The target is a DEK C-terminal domain-containing protein from the spider genus Trichonephila, and the sequence used here may be just one domain of it. The site is mostly helical and mixes acidic side chains with hydrophobic and polar ones.

Target sequence: MYKNALKEDLIRVVEELDGTVESSDTVAKLKTKIEKSSTFESDADFVKTLIKNYIDERVSRNERQATLEKQKIELAKLQLAQLEK

The binder is a nanobody, which starts as: EVQLVESGGGLVKPGGSLRLSCAASGFTFRYYAMAWFRQAPGKEREFVSAIIAFRSTDYARSVKGRFTISRDNAKNSLYLQMNSLRAEDTAVYYCAAKSRFYGIGEVEEYDYWGQGTLVTVSS

Modelled complex:
Amino acid sequence: MYKNALKEDLIRVVEELDGTVESSDTVAKLKTKIEKSSTFESDADFVKTLIKNYIDERVSRNERQATLEKQKIELAKLQLAQLEK
Amino acid sequence: EVQLVESGGGLVKPGGSLRLSCAASGFTFRYYAMAWFRQAPGKEREFVSAIIAFRSTDYARSVKGRFTISRDNAKNSLYLQMNSLRAEDTAVYYCAAKSRFYGIGEVEEYDYWGQGTLVTVSS
Repeated sequence: MYKNALKEDLIRVVEELDGTVESSDTVAKLKTKIEKSSTFESDADFVKTLIKNYIDERVSRNERQATLEKQKIELAKLQLAQLEK
Repeated sequence: EVQLVESGGGLVKPGGSLRLSCAASGFTFRYYAMAWFRQAPGKEREFVSAIIAFRSTDYARSVKGRFTISRDNAKNSLYLQMNSLRAEDTAVYYCAAKSRFYGIGEVEEYDYWGQGTLVTVSS
């Protein structure tokens, strides 16, 4: 259920499950907090879905940001070309 | 068949309160992000608030601090507590659901919609 999960994804999941996240928590500790949660004990499939959704949200956000940065660079190139004419 | 049925709309004076409800059926409610949108006459449908699971909430700037979104997964129900209502809050309020967490504020990203409940804030 943690395939492609980053530490930030696990932090968001622990916080959603009303767990405490400490600055020293490792990935392994965060996984343990998730798996020991009462929500995981009562509905593991929900927690698996939650992890996947936070991973997907991060990936989608990063892809959108990268696309916007490429568009800003292309606009700046066009604006510079106009000034040099 | 997926159904979202809003209720609790009505006429209320400025400064008043209303609580909207949305009854959901036909999908696994707890797996979905849920949201309220609203549409005033002559305007586009706009984001009001969303709740992803138990705790992750988001609010439009114009309602933050006045509206509280909540859900009860055991009852397959979504709620919107609206306090300190203003004339500009007058609109048809829609319940909406999506299975993915990205695009929470985007109307086009929602899979299911209710038919709406009218809220009128007037002296």

Numbering runs sequentially along each chain and follows no antibody scheme. In the starting model, the binder's CDR1 loop lies by target Asp43 and Phe46, CDR2 by target Glu16 and Asp18, and CDR3 along the target's helical stretch from Leu50 to Ser60. All structures here are computed, and every verdict on binding comes from a prediction about the interface rather than a measurement. Each round makes its swaps in the parent sequence, meaning the best design so far.

## Round 1: I52L+R100H

Q: Binder Ile52 in CDR2 only grazes target Tyr54, and binder Arg100 in CDR3 only grazes target Asn53. What does I52L+R100H do?

A: The pair is predicted to bind better and becomes the parent sequence. Leu52 now rests against target Tyr54, while His100 stays marginal. Binder Glu106 gains a salt bridge to target Arg64, and binder Ser99 loses its backbone hydrogen bond to target Asn53. Leucine's shape may suit the tyrosine ring better, though neither swap is tested alone.

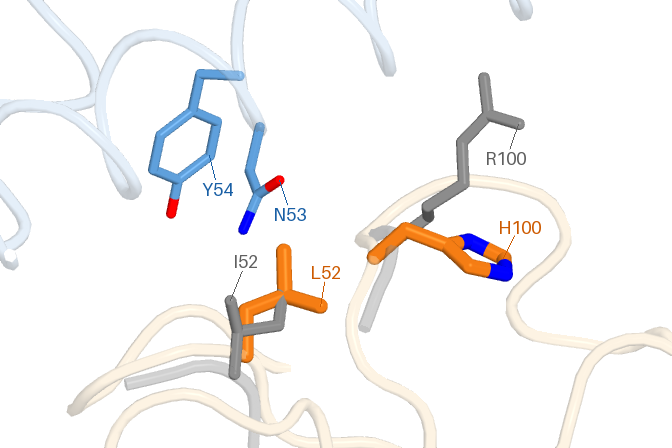
I52L+R100H beside target Asn53 and Tyr54, with old side chains in gray, new ones in orange and target residues in blue. Dashes in these pictures mark polar contacts in a single prediction; the text goes by what most predictions agree on, which may be fewer bonds.

## Round 2: F101N

Q: In CDR3, binder Phe101 lies across target Leu50, Asn53, Tyr54 and Glu57. How does F101N fare?

A: It is predicted to be severely damaging, so the parent sequence stays. The binder can no longer be placed reliably on the target. A small polar amide probably cannot cover the helical surface that the ring does.

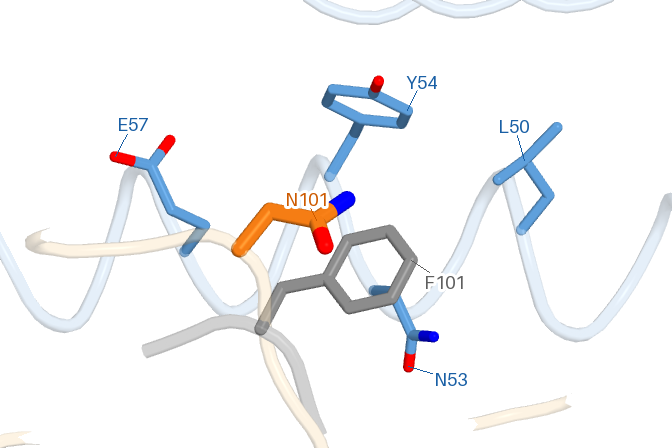
F101N with target Leu50, Asn53, Tyr54 and Glu57.

## Round 3: F54L

Q: Binder Phe54 in CDR2 touches target Glu16 and Phe46, and its backbone hydrogen-bonds to that glutamate. What happens with F54L?

A: The modelled interface improves greatly, and the swap is carried forward. Leu54 has the same partners and the same backbone bond, so the contacts alone don't explain the gain. Perhaps a smaller, more flexible hydrophobic group settles more easily beside target Phe46.

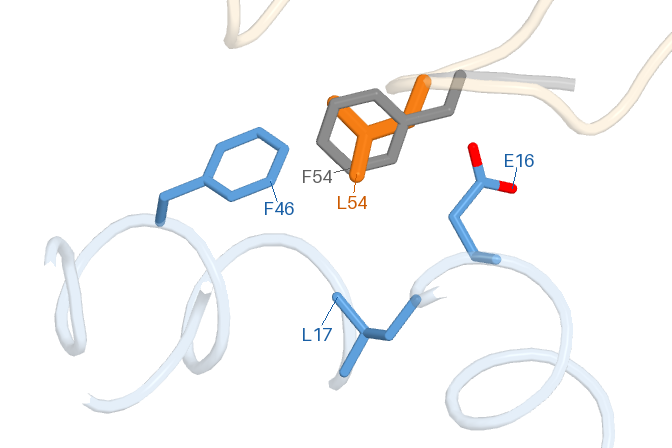
F54L with target Glu16, Leu17 and Phe46.

## Round 4: L54F+R55L

Q: Binder Leu54 sits against target Glu16 and Phe46. Its neighbor Arg55 touches target Glu16 and Asp18, hydrogen-bonding to the first and forming a salt bridge with the second. What comes of L54F+R55L?

A: This design is predicted to bind far worse and is dropped. Both positions keep their backbone bonds to target Glu16, but Leu55 loses the arginine's other contacts. Losing a positive charge beside acidic residues may be costly, although restoring Phe54 could explain the decline by itself.

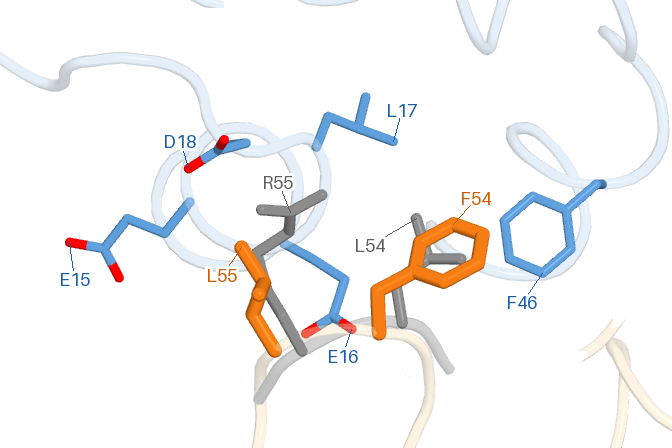
L54F+R55L with target Glu15, Glu16, Leu17, Asp18 and Phe46.

## Round 5: Y31G

Q: Binder Tyr31 in CDR1 leans on target Phe46 and Thr49. What is the effect of Y31G?

A: The swap is expected to hurt badly, and tyrosine stays. Gly31 makes only glancing contact with target Phe46 and Asn53. With no side chain, it presumably leaves this patch uncovered and may loosen the loop.

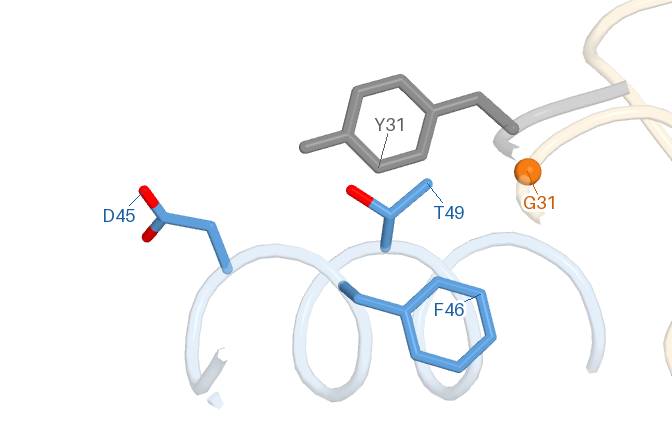
Y31G with target Asp45, Phe46 and Thr49.

## Round 6: A53K

Q: Binder Ala53 in CDR2 touches target Glu16 and Phe46. How does A53K turn out?

A: It is computed to be unfavorable and is not kept. Lys53 still meets target Phe46 and hydrogen-bonds to target Thr49 and Asn53, and further contacts appear elsewhere. These gains may not repay the cost of drawing a charged group out of water.

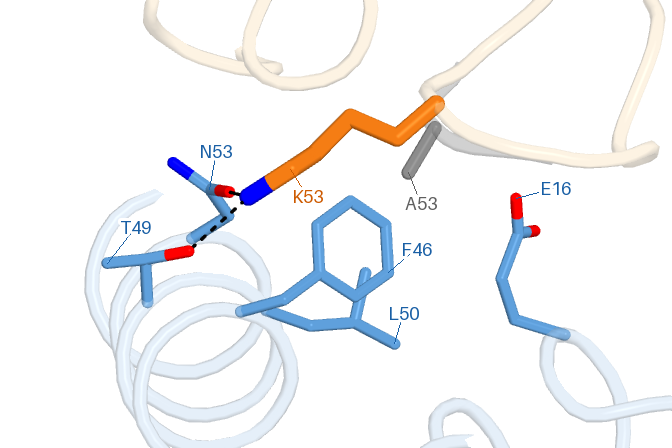
A53K with target Glu16, Phe46, Thr49, Leu50 and Asn53.

## Round 7: A53N

Q: With binder Ala53 still next to target Glu16 and Phe46, what does A53N bring?

A: The modelled interface deteriorates sharply, leaving the parent sequence unchanged. The asparagine contacts target Phe46 and Leu50 and hydrogen-bonds to target Asn53, but binder Phe101 loses its hold on target Leu50 and Tyr54. A polar group here seems to disturb the hydrophobic packing next door.

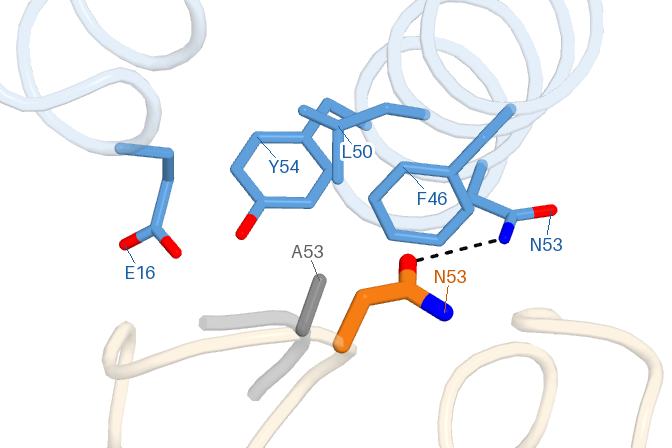
A53N with target Glu16, Phe46, Leu50, Asn53 and Tyr54.

## Round 8: A53M

Q: Binder Ala53 has just a methyl side chain at its spot by target Glu16 and Phe46. What about A53M?

A: Methionine is predicted to be advantageous and joins the parent sequence. It reaches target Phe46, Thr49 and Leu50, while binder Leu54 picks up target Leu17. A flexible, nonpolar chain likely fills this space without burying a charge or an amide.

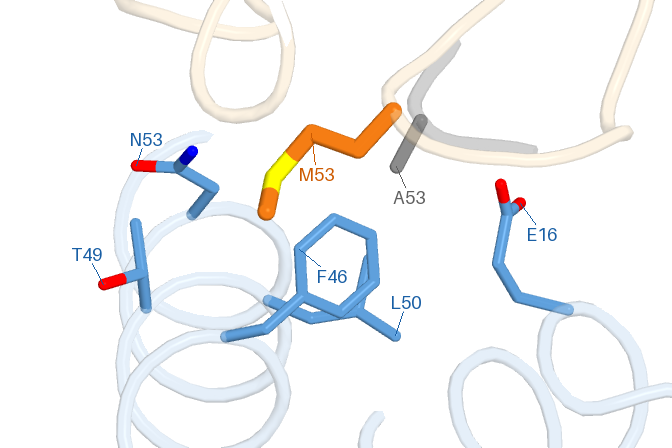
A53M with target Glu16, Phe46, Thr49, Leu50 and Asn53.

## Round 9: M53H

Q: Binder Met53 spans target Phe46, Thr49 and Leu50. Where does M53H lead?

A: It is computed to be highly unfavorable, so methionine remains. His53 touches target Glu16 and Phe46 but misses Thr49 and Leu50. Binder Arg55 and Ser56 gain hydrogen bonds, yet binder Leu54 loses its packing against target Glu16, Leu17 and Phe46. The rigid, polar ring may shift how CDR2 sits.

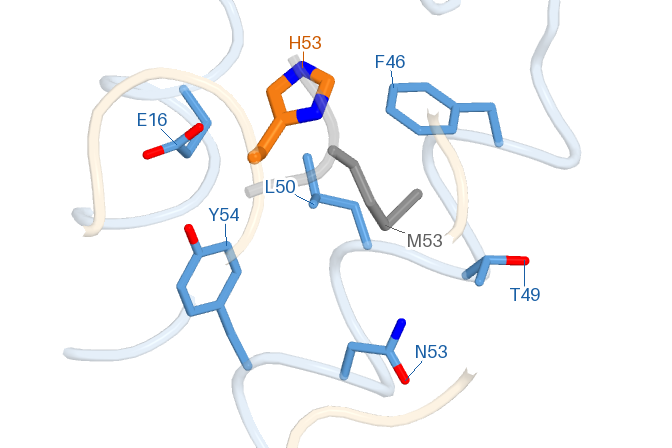
M53H with target Glu16, Phe46, Thr49, Leu50, Asn53 and Tyr54.

## Round 10: F101L

Q: The ring of binder Phe101 covers target Leu50, Asn53, Tyr54 and Glu57. What does F101L change?

A: The variant is predicted to bind much worse and is set aside. Leu101 keeps the other partners but loses target Leu50, and binder Met53 slips off target Thr49. Being hydrophobic is apparently not enough here without the ring's reach and flat face.

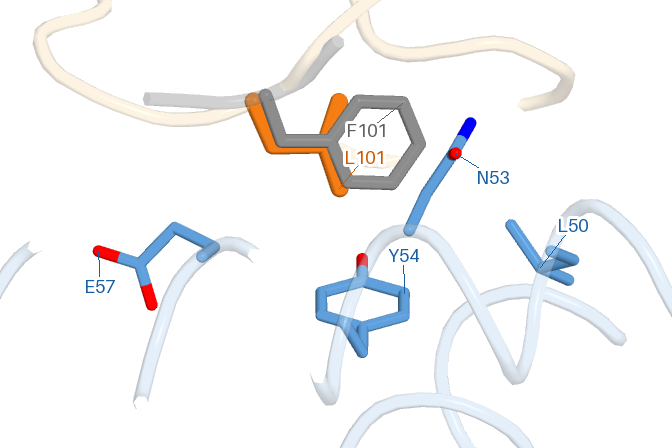
F101L with target Leu50, Asn53, Tyr54 and Glu57.

## Round 11: M53V

Q: Binder Met53 lies against target Phe46, Thr49 and Leu50. How does M53V compare?

A: Valine is expected to hurt and is not adopted. It keeps target Phe46 and adds a backbone hydrogen bond to target Glu16, but loses target Thr49 and Leu50. The branched side chain is probably too short to reach them.

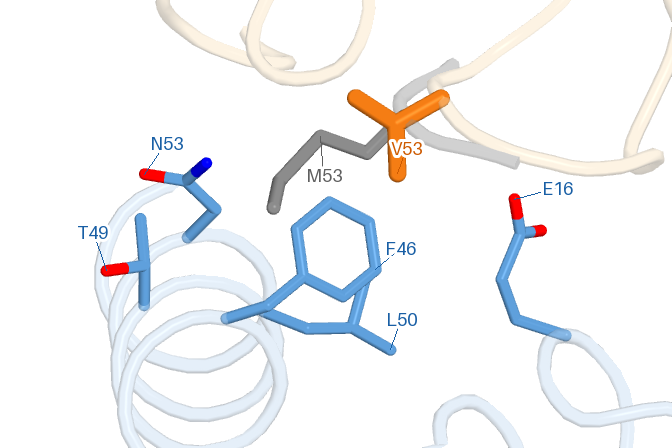
M53V with target Glu16, Phe46, Thr49, Leu50 and Asn53.

## Round 12: R55G+S99G

Q: In the current parent sequence, binder Arg55 hydrogen-bonds to target Glu16 and touches both it and Asp18. Binder Ser99 in CDR3 just brushes target Asn53. What follows from R55G+S99G?

A: Together they are predicted to be very damaging, and neither is kept. The model finds no dependable bound arrangement. Lost arginine contacts or floppier loops could be responsible, and the two swaps cannot be separated.

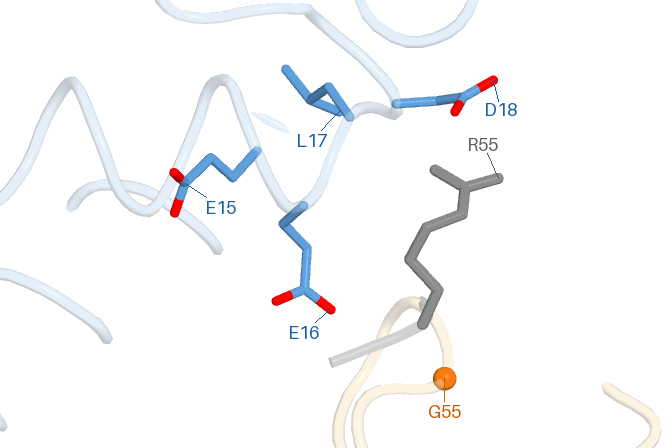
R55G with target Glu15, Glu16, Leu17 and Asp18.

## Round 13: S56H

Q: Binder Ser56 in CDR2 makes a backbone hydrogen bond to target Glu16. What does S56H do?

A: The swap is predicted to be tolerated, with no clear change, so the parent sequence keeps serine. His56 makes the same bond, and binder Tyr102 gains contact with target Arg64. A bond made through the backbone plausibly depends little on the side chain.

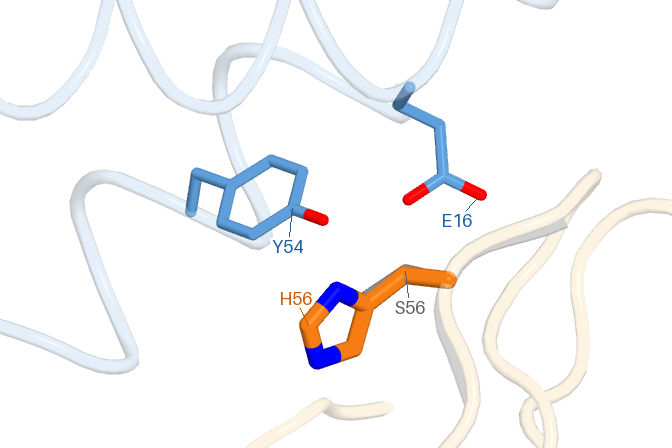
S56H with target Glu16 and Tyr54.

## Round 14: F101I

Q: Binder Phe101 meets target Leu50, Asn53, Tyr54 and Glu57. How does the design respond to F101I?

A: The modelled interface deteriorates greatly, and phenylalanine stays. Like leucine, Ile101 misses target Leu50. Binder Met53 also loses target Thr49, and binder Tyr102 loses target Arg61. This again suggests that the spot needs the ring's size and shape.

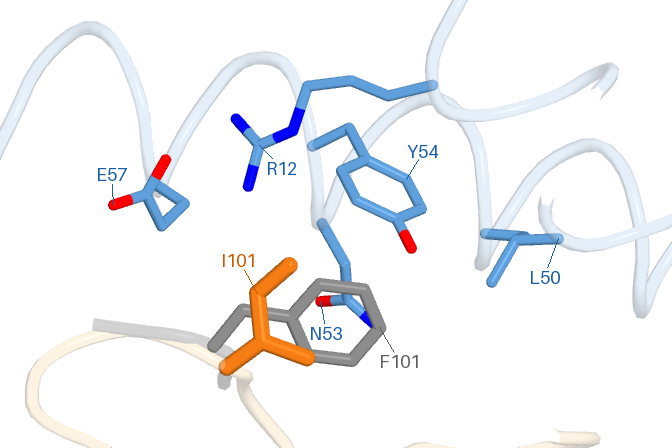
F101I with target Arg12, Leu50, Asn53, Tyr54 and Glu57.

## Round 15: M53V+Y102F

Q: Binder Met53 contacts target Phe46, Thr49 and Leu50, while binder Tyr102 in CDR3 rests on target Ser60 and Arg61. What is the result of M53V+Y102F?

A: The combination is computed to be strongly unfavorable and is discarded. Its placement is too uncertain for contacts to be read. M53V alone is milder, which hints that the tyrosine hydroxyl matters among these polar residues, though Y102F is not tested by itself.

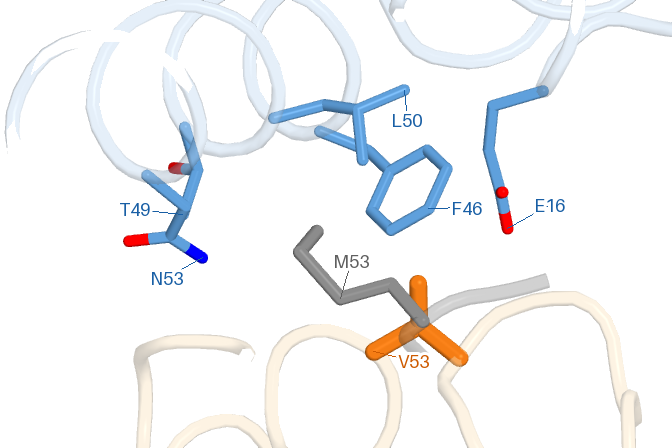
M53V with target Glu16, Phe46, Thr49, Leu50 and Asn53.

## Round 16: Y31F

Q: Binder Tyr31 sits on target Phe46 and Thr49. What happens with Y31F?

A: It is computed to be about neutral, and the parent sequence is unchanged. Phe31 keeps both contacts and adds target Asp45. Taken with Y31G, this suggests that the ring does the work and the hydroxyl is dispensable.

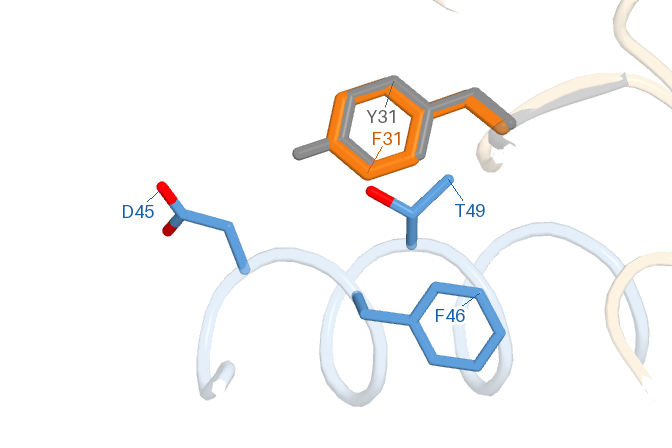
Y31F with target Asp45, Phe46 and Thr49.

## Round 17: L52I+M53A

Q: Binder Leu52 touches target Tyr54, and binder Met53 touches target Phe46, Thr49 and Leu50. How does L52I+M53A, which restores both starting residues, fare?

A: It is predicted to bind worse and is not carried forward. Ile52 hardly reaches target Tyr54, Ala53 touches only target Glu16, and binder Leu54 loses target Leu17. New hydrogen bonds from binder Ser56 to target Glu16 and Tyr54 apparently do not offset the lost packing.

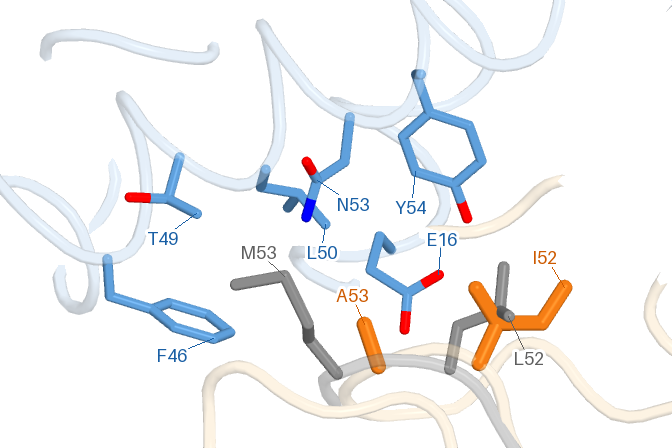
L52I+M53A with target Glu16, Phe46, Thr49, Leu50, Asn53 and Tyr54.

## The resulting design

The best design is the one from round 8, which carries I52L+A53M+F54L+R100H. It is predicted to bind far better than the start, and its interface is modelled with confidence.

Final sequence: EVQLVESGGGLVKPGGSLRLSCAASGFTFRYYAMAWFRQAPGKEREFVSAILMLRSTDYARSVKGRFTISRDNAKNSLYLQMNSLRAEDTAVYYCAAKSHFYGIGEVEEYDYWGQGTLVTVSS

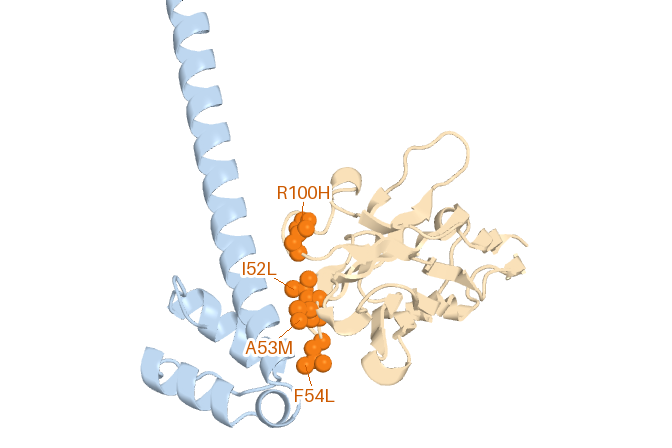
The whole complex, with the target in pale blue, the binder in pale orange and side chains that differ from the start as orange spheres.

## What this target wants

The predictions favor well-fitted nonpolar side chains over target Phe46, Thr49, Leu50 and Tyr54. On the binder, that means phenylalanine at 101, a long, flexible methionine at 53, leucine rather than phenylalanine at 54, and an aromatic ring at 31. Leucine at 52 also appears suitable, though it is only changed alongside other swaps, as is position 100.

Around this core, the models retain backbone hydrogen bonds from binder positions 54 to 56 to target Glu16, and a salt bridge from binder Arg30 to target Asp43. Binder position 56 accepts serine or histidine. Binder Arg55 and Tyr102 seem worth keeping, on the weaker evidence of paired swaps.

The predictions disfavor glycine at binder position 31, smaller nonaromatic residues at 101, and charged, polar or short side chains at 53. Several designs gain hydrogen bonds and are still predicted to bind worse, so a new polar contact looks like a poor trade for hydrophobic fit on this surface.